# Fitting a minibinder to a transposase domain

How can a small protein cover oily side chains when charged ones lie right beside them? That is the problem at this site on a Transposase IS200-like domain-containing protein from unclassified Flammeovirga, where leucines and isoleucines mingle with glutamate, lysine and arginine. All structures here are computer models, and the binding outcomes are predicted from them, not measured.

The target: MKNRQTLRLTEWDYRWEADYFITICTKDFKSKFGKIENGKMTLSPVGIIAELFWYQIPTFKTNISLGTYVIIPNHLHGILQVRDFSNKKETQSLISPQIKSYNKSYSTASPKEGSISAIVRSYKSAVTKHARRLGYSFEWQPKFYDHIIRDGKDFVRIENYIDNNIENWNKDRFFK

The starting binder, with three helices and 65 residues: QITEEELKELAKIVIEIFLEDGWTKEEIKDFVKKVEEKHKKGGSSNSKEFLKLLKFMLKELKKMQ

Computed backbone of the complex, before any changes:
Amino acid sequence: MKNRQTLRLTEWDYRWEADYFITICTKDFKSKFGKIENGKMTLSPVGIIAELFWYQIPTFKTNISLGTYVIIPNHLHGILQVRDFSNKKETQSLISPQIKSYNKSYSTASPKEGSISAIVRSYKSAVTKHARRLGYSFEWQPKFYDHIIRDGKDFVRIENYIDNNIENWNKDRFFK
Amino acid sequence: QITEEELKELAKIVIEIFLEDGWTKEEIKDFVKKVEEKHKKGGSSNSKEFLKLLKFMLKELKKMQ
Repeated sequence: MKNRQTLRLTEWDYRWEADYFITICTKDFKSKFGKIENGKMTLSPVGIIAELFWYQIPTFKTNISLGTYVIIPNHLHGILQVRDFSNKKETQSLISPQIKSYNKSYSTASPKEGSISAIVRSYKSAVTKHARRLGYSFEWQPKFYDHIIRDGKDFVRIENYIDNNIENWNKDRFFK
Repeated sequence: QITEEELKELAKIVIEIFLEDGWTKEEIKDFVKKVEEKHKKGGSSNSKEFLKLLKFMLKELKKMQ
């Protein structure tokens, strides 16, 4: 059953637990993911791939949950929620002291950038690989943008930004 | 804009990609159903093309049985 890449990585420290607001852009802000007309996004084949493999992220890294996300013509936004679930497949039964220690240990500590960078790099690679296999030209902008969500008000503000991004596309700083 | 014929072909290719990565047909089916459920709740693209892809994938997986 565990013959996939579900490793108990010692690199996953509870200090990496955070909610991350992620932005990933296409090279030169080219509208490779589709177009927005009348407040509605129509996905290209590459955009469909980008959306599908976003949902695949938690299947590679069981300590990651998805928050809200959006695919825009030349970028995407999403919330990745990083928690340590690797010990819990069923610890739940046990009235989980680990959940409580989980809460005690974290706080506002800066998580290792390498952890989230590896997740994003793997995602970008998967999208590029599959776009290429399908015969589409596609490149990402190097790197990505991330912001550690600080509190519940910040989380709601970011959720609203993401959920309204298609409607506000013509005011977007990346609008072409 | 992608046609329905292109979406059906894309669905087949995506299934092949998952199979090559070691997924079973049942695992792919379960994944697609979970994505469909989550997309209804919070997929902000609201793209008809994505939902159509998911449906064609489920249909294609059923044929493989």

Each variant is built on the best design so far and compared with it. Swaps are always in the binder, and target residues are identified as such.

## 1. Positions 47 and 53

Tyrosine in place of Ser47 and phenylalanine in place of Leu53 make the modelled interaction stronger. In the loop before helix 3, serine touched only the target's Leu43. Tyrosine also reaches the target's Met41, Glu51, Ile71 and Ile166, hydrogen bonding to Ile71's backbone. Phe53, on helix 3, keeps the target's Ile48 and adds Leu52. Both rings probably help cover oily surface, and both are carried forward.

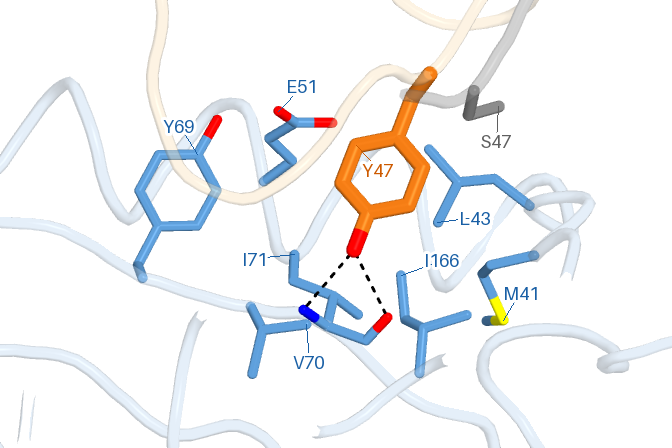
Tyrosine (orange) in place of Ser47 (gray), with target residues including Met41, Leu43 and Ile71 in blue. These views use one predicted model apiece and draw its polar contacts as dashes; some don't hold up in repeat predictions, and the text doesn't count them.

## 2. Positions 10, 18, 31 and 50

This variant has glutamate in place of Leu10, tyrosine in place of Phe18, alanine in place of Phe31 and leucine in place of Phe50. The modelled interaction is far weaker, with no reliable placement of the binder. Leu10 lay against the target's Pro45, Ile48 and Leu134, poor company for a charge. Shrinking Phe31 and Phe50 may also uncover the target's Leu52 and Tyr55.

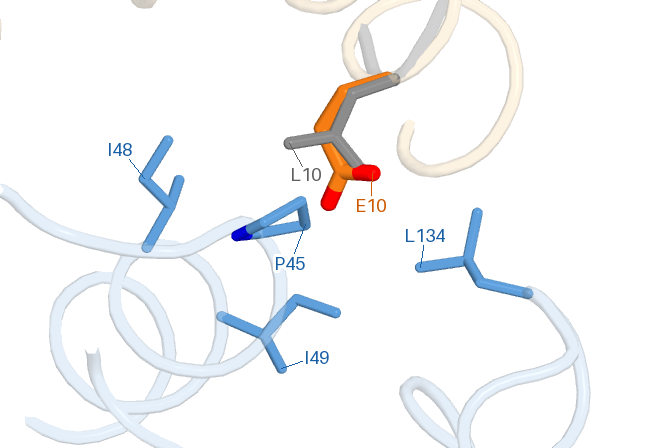
Glutamate in place of Leu10, overlaid on the earlier design's pose, near target Pro45, Ile48 and Leu134.

## 3. Positions 2, 39, 41 and 48

With methionine in place of Ile2, phenylalanine in place of His39, alanine in place of Lys41 and glutamate in place of Lys48, the modelled interaction gets stronger. Met2 still rests on the target's Pro45, Phe39 still only grazes the surface, and position 41 makes no lasting contact. Glu48, on helix 3, gains a salt bridge to the target's Lys40, a plausible but unisolated cause. All four swaps stay.

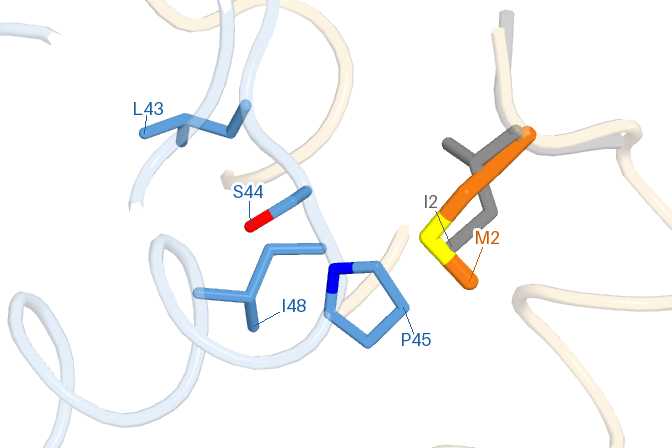
Methionine in place of Ile2, near target Pro45 and Ile48.

## 4. Positions 1, 13, 47 and 50

Threonine in place of Gln1, alanine in place of Ile13, methionine in place of Tyr47 and asparagine in place of Phe50 leave the modelled interaction much weaker. Met47 keeps none of tyrosine's contacts. On helix 3, Asn50 hydrogen bonds to the target's Glu51 but abandons Ile48, Leu52 and Tyr55. Losing both rings probably outweighs that bond.

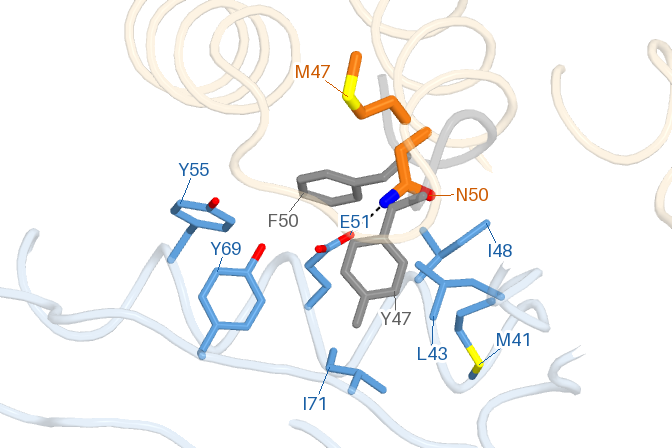
Methionine in place of Tyr47 and asparagine in place of Phe50, with target Leu43, Glu51 and Tyr55.

## 5. Positions 50 and 54

Valine in place of Phe50, with isoleucine in place of Leu54, sharply weakens the modelled interaction. Leu54 was marginal at the interface, so suspicion falls on valine, which retains only the target's Glu51. Being oily seems insufficient without the ring's reach.

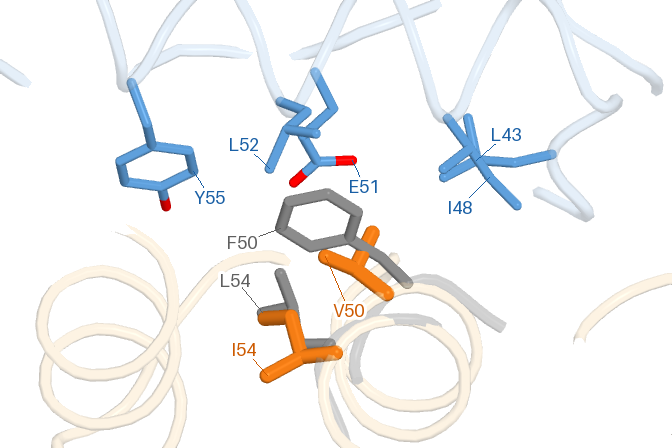
Valine in place of Phe50 and isoleucine in place of Leu54, near target Ile48, Glu51 and Leu52.

## 6. Positions 18 and 31

Given tryptophan in place of Phe18 and tyrosine in place of Phe31, the modelled interaction holds about level. Trp18, on helix 1, keeps the target's Leu52 and Phe53 and hydrogen bonds to its His130. Tyr31, on helix 2, bonds to the backbone of the target's Leu52 and Gln56 but leaves Tyr55 and Thr59. Gains and losses may cancel, and neither swap is kept.

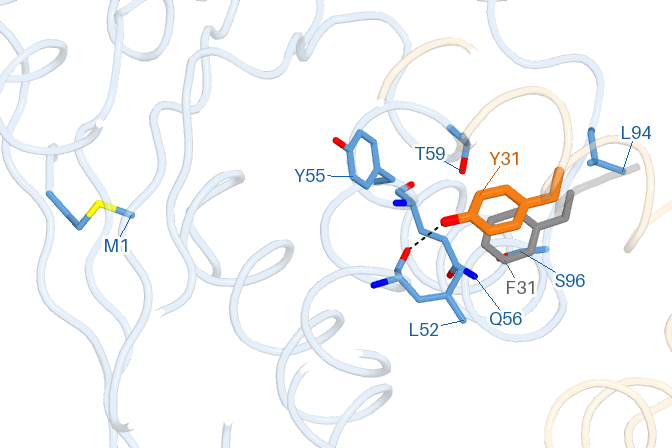
Tyrosine in place of Phe31, with target Leu52, Tyr55 and Gln56.

## 7. Positions 13, 31, 45 and 49

Tyrosine in place of both Ile13 and Phe31, phenylalanine in place of Ser45 and serine in place of Glu49 give a weaker modelled interaction. Both tyrosines hydrogen bond to target backbone, and Phe45 finds the target's Val70, Asp163 and Ile166. However, the binder's Asn46 loses target Ile166, and its Tyr47 loses target Ile71. The new loop ring may be displacing its neighbours.

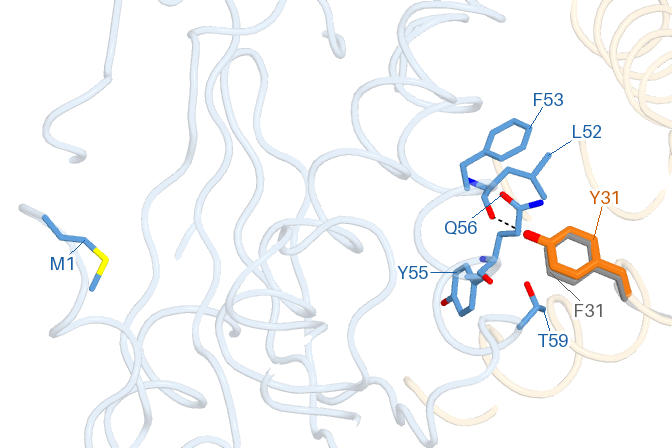
Tyrosine in place of Phe31, beside target Leu52, Gln56 and Thr59.

## 8. Positions 13 and 27

Leucine in place of Ile13 and isoleucine in place of Glu27 barely change the modelled interaction. On helix 1, leucine meets the target's Leu134 as its isomer did, while position 27 stays clear of the target. The best design so far stands.

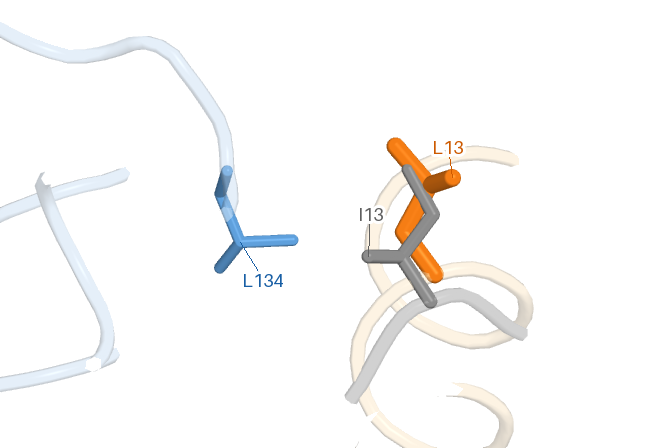
Leucine in place of Ile13, next to target Leu134.

## 9. Positions 17, 21, 23 and 47

Here we have lysine in place of Ile17, glutamate in place of Asp21, asparagine in place of Trp23 and methionine in place of Tyr47. The modelled interaction gets weaker. Lys17 brings positive charge near the target's Arg133, and Met47 retains only the target's Ile71, without the hydrogen bond. These likely costs come despite Glu21 preserving the salt bridges and Asn23 finding the target's Ile99 and Lys100.

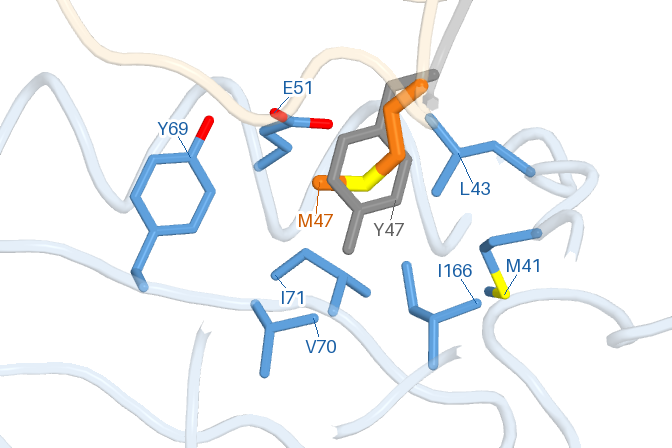
Methionine in place of Tyr47, with target Met41, Leu43 and Ile71.

## 10. Positions 31, 39, 45 and 49

The swaps are isoleucine in place of Phe31, leucine in place of Phe39, asparagine in place of Ser45 and alanine in place of Glu49, and the modelled interaction weakens greatly. Ile31 keeps the target's Gln56 but loses Leu52, Tyr55 and Thr59, suggesting that a broad ring fits better. Ala49 leaves the target's Thr42 and the binder's Tyr47 also loses contacts, so the blame may be shared.

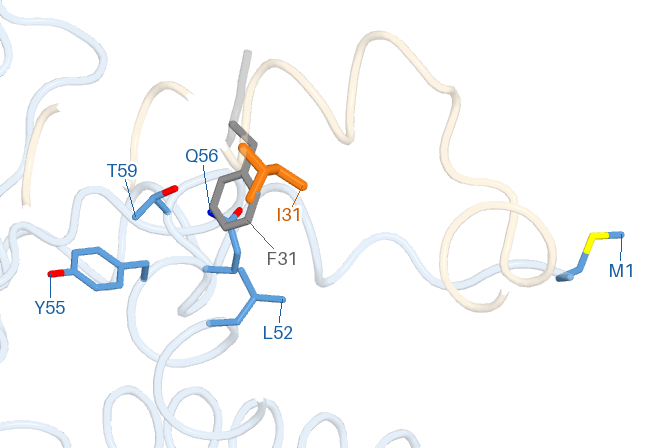
Isoleucine in place of Phe31, near target Leu52, Tyr55 and Gln56.

## 11. Positions 21 and 35

Threonine in place of Asp21 and glutamate in place of Val35 make the modelled interaction far weaker, and the binder's position becomes uncertain. Asp21, on helix 1, formed salt bridges with the target's Lys129 and Arg133, which neutral threonine cannot do. Glutamate puts charge where helix 2 met the target's Tyr55. Either could be responsible.

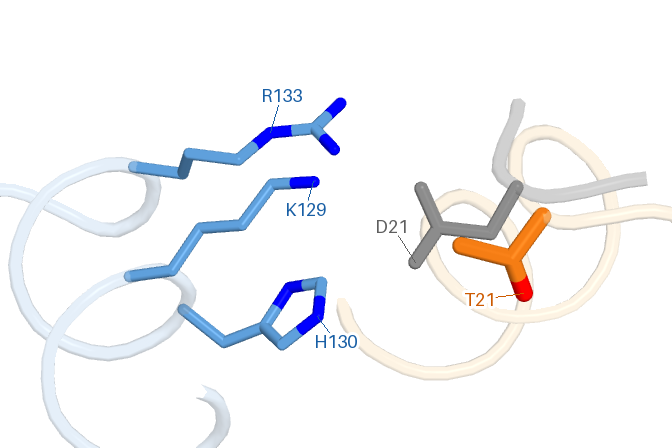
Threonine in place of Asp21, with target Lys129, His130 and Arg133.

## 12. Positions 18 and 63

With tyrosine in place of Phe18 and arginine in place of Lys63, the modelled interaction strengthens. Tyr18 stays against the target's Leu52 and Phe53 and adds a hydrogen bond to its Gln56. Position 63 makes no lasting contact, so tyrosine is the likelier contributor, and variant 2 probably suffered from its other swaps. Both changes join the best design so far.

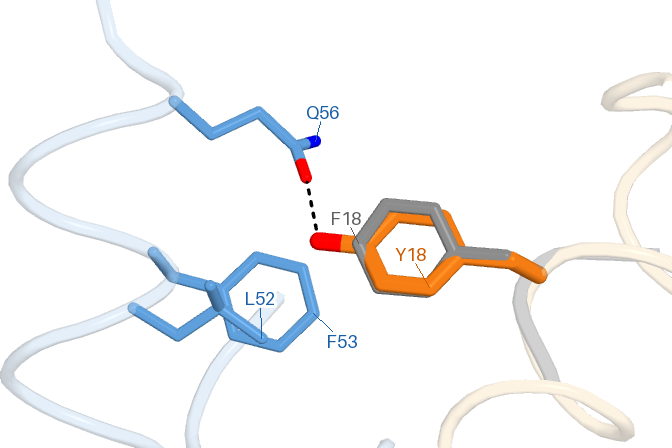
Tyrosine in place of Phe18, with target Leu52, Phe53 and Gln56.

## 13. Positions 17 and 42

Alanine in place of Ile17 and arginine in place of Gly42 leave the modelled interaction much the same. Ala17 gives up the target's His130 and Leu134, though its backbone hydrogen bonds to Arg133. Arg42, on helix 2, newly bonds to the target's Tyr69, perhaps compensating. Neither is adopted.

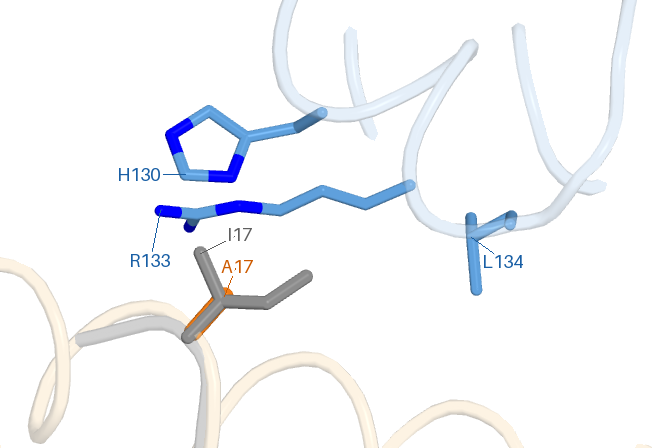
Alanine in place of Ile17, near target His130, Arg133 and Leu134.

## 14. Positions 1, 20, 35 and 49

Proline in place of Gln1, aspartate in place of Glu20, isoleucine in place of Val35 and arginine in place of Glu49 weaken the modelled interaction. Asp20 and Ile35 keep their predecessors' partners. Positions 1 and 49 both leave the target's Thr42, with Arg49 turning to its Ile48 and Leu43 backbone. The binder's Asn46 also loses its bond to target Met41, so looser contact along this strand may be the cost.

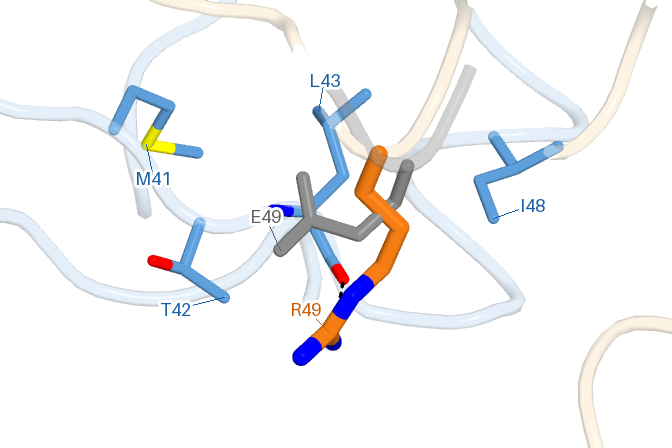
Arginine in place of Glu49, with target Thr42, Leu43 and Ile48.

## 15. Positions 38 and 50

Given glutamate in place of Lys38 and tyrosine in place of Phe50, the modelled interaction gets weaker. Tyr50 keeps all of phenylalanine's partners and adds the target's Leu43, so its contacts offer no explanation, though burying a hydroxyl can be costly. On helix 2, the shorter Glu38 only brushes the target's Tyr55, where lysine lay against it.

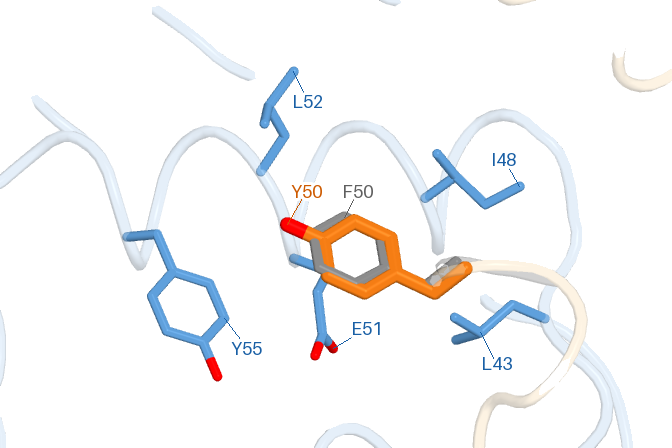
Tyrosine in place of Phe50, among target Leu43, Ile48, Leu52 and Tyr55.

## 16. Positions 7 and 50

Methionine in place of Leu7 and serine in place of Phe50 yield a weaker modelled interaction. Position 7 skims the target's Ile48 either way. Serine, like asparagine earlier, trades broad packing for a hydrogen bond to the target's Glu51, apparently a poor exchange.

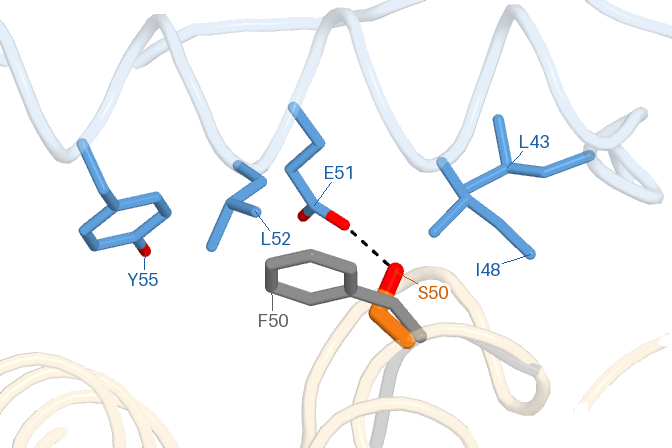
Serine in place of Phe50, near target Glu51, Leu52 and Tyr55.

## What this target wants

The best design overall is variant 12, which includes the swaps from variants 1 and 3. Its modelled interaction is far stronger than the starting binder's, and its interface is confidently predicted.

Its sequence: QMTEEELKELAKIVIEIYLEDGWTKEEIKDFVKKVEEKFKAGGSSNYEEFLKFLKFMLKELKRMQ

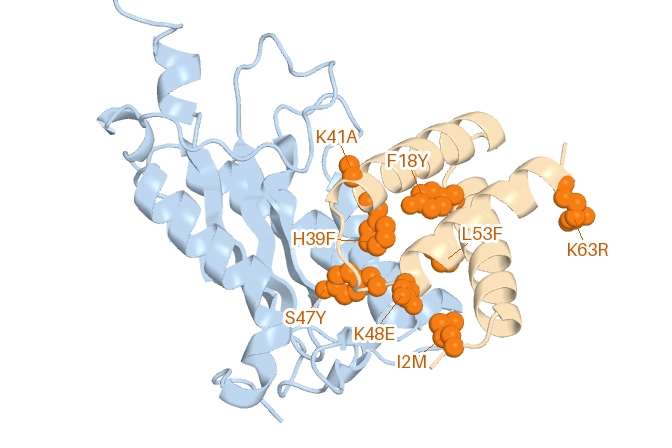
The final complex, with the target pale blue, the binder pale orange and side chains that differ from the start as orange spheres.

The predictions favor aromatic rings over the target's Ile48, Leu52 and Tyr55, supplied by the binder's Phe31, Phe50 and Phe53. They favor tyrosine where a ring can both pack and hydrogen bond: binder position 47 at the target's Ile71, and position 18 at its Gln56. Nonpolar side chains suit binder positions 10 and 35. Acids at binder positions 20, 21 and 48 complement the target's Arg133, Lys129 and Lys40.

Because the swaps came in groups, these individual roles are inferences. Still, the predictions argue against removing the rings at binder positions 31, 47 and 50, putting charge on oily surface, or placing positive charge beside the target's Arg133. An added hydrogen bond seems a poor substitute for lost packing.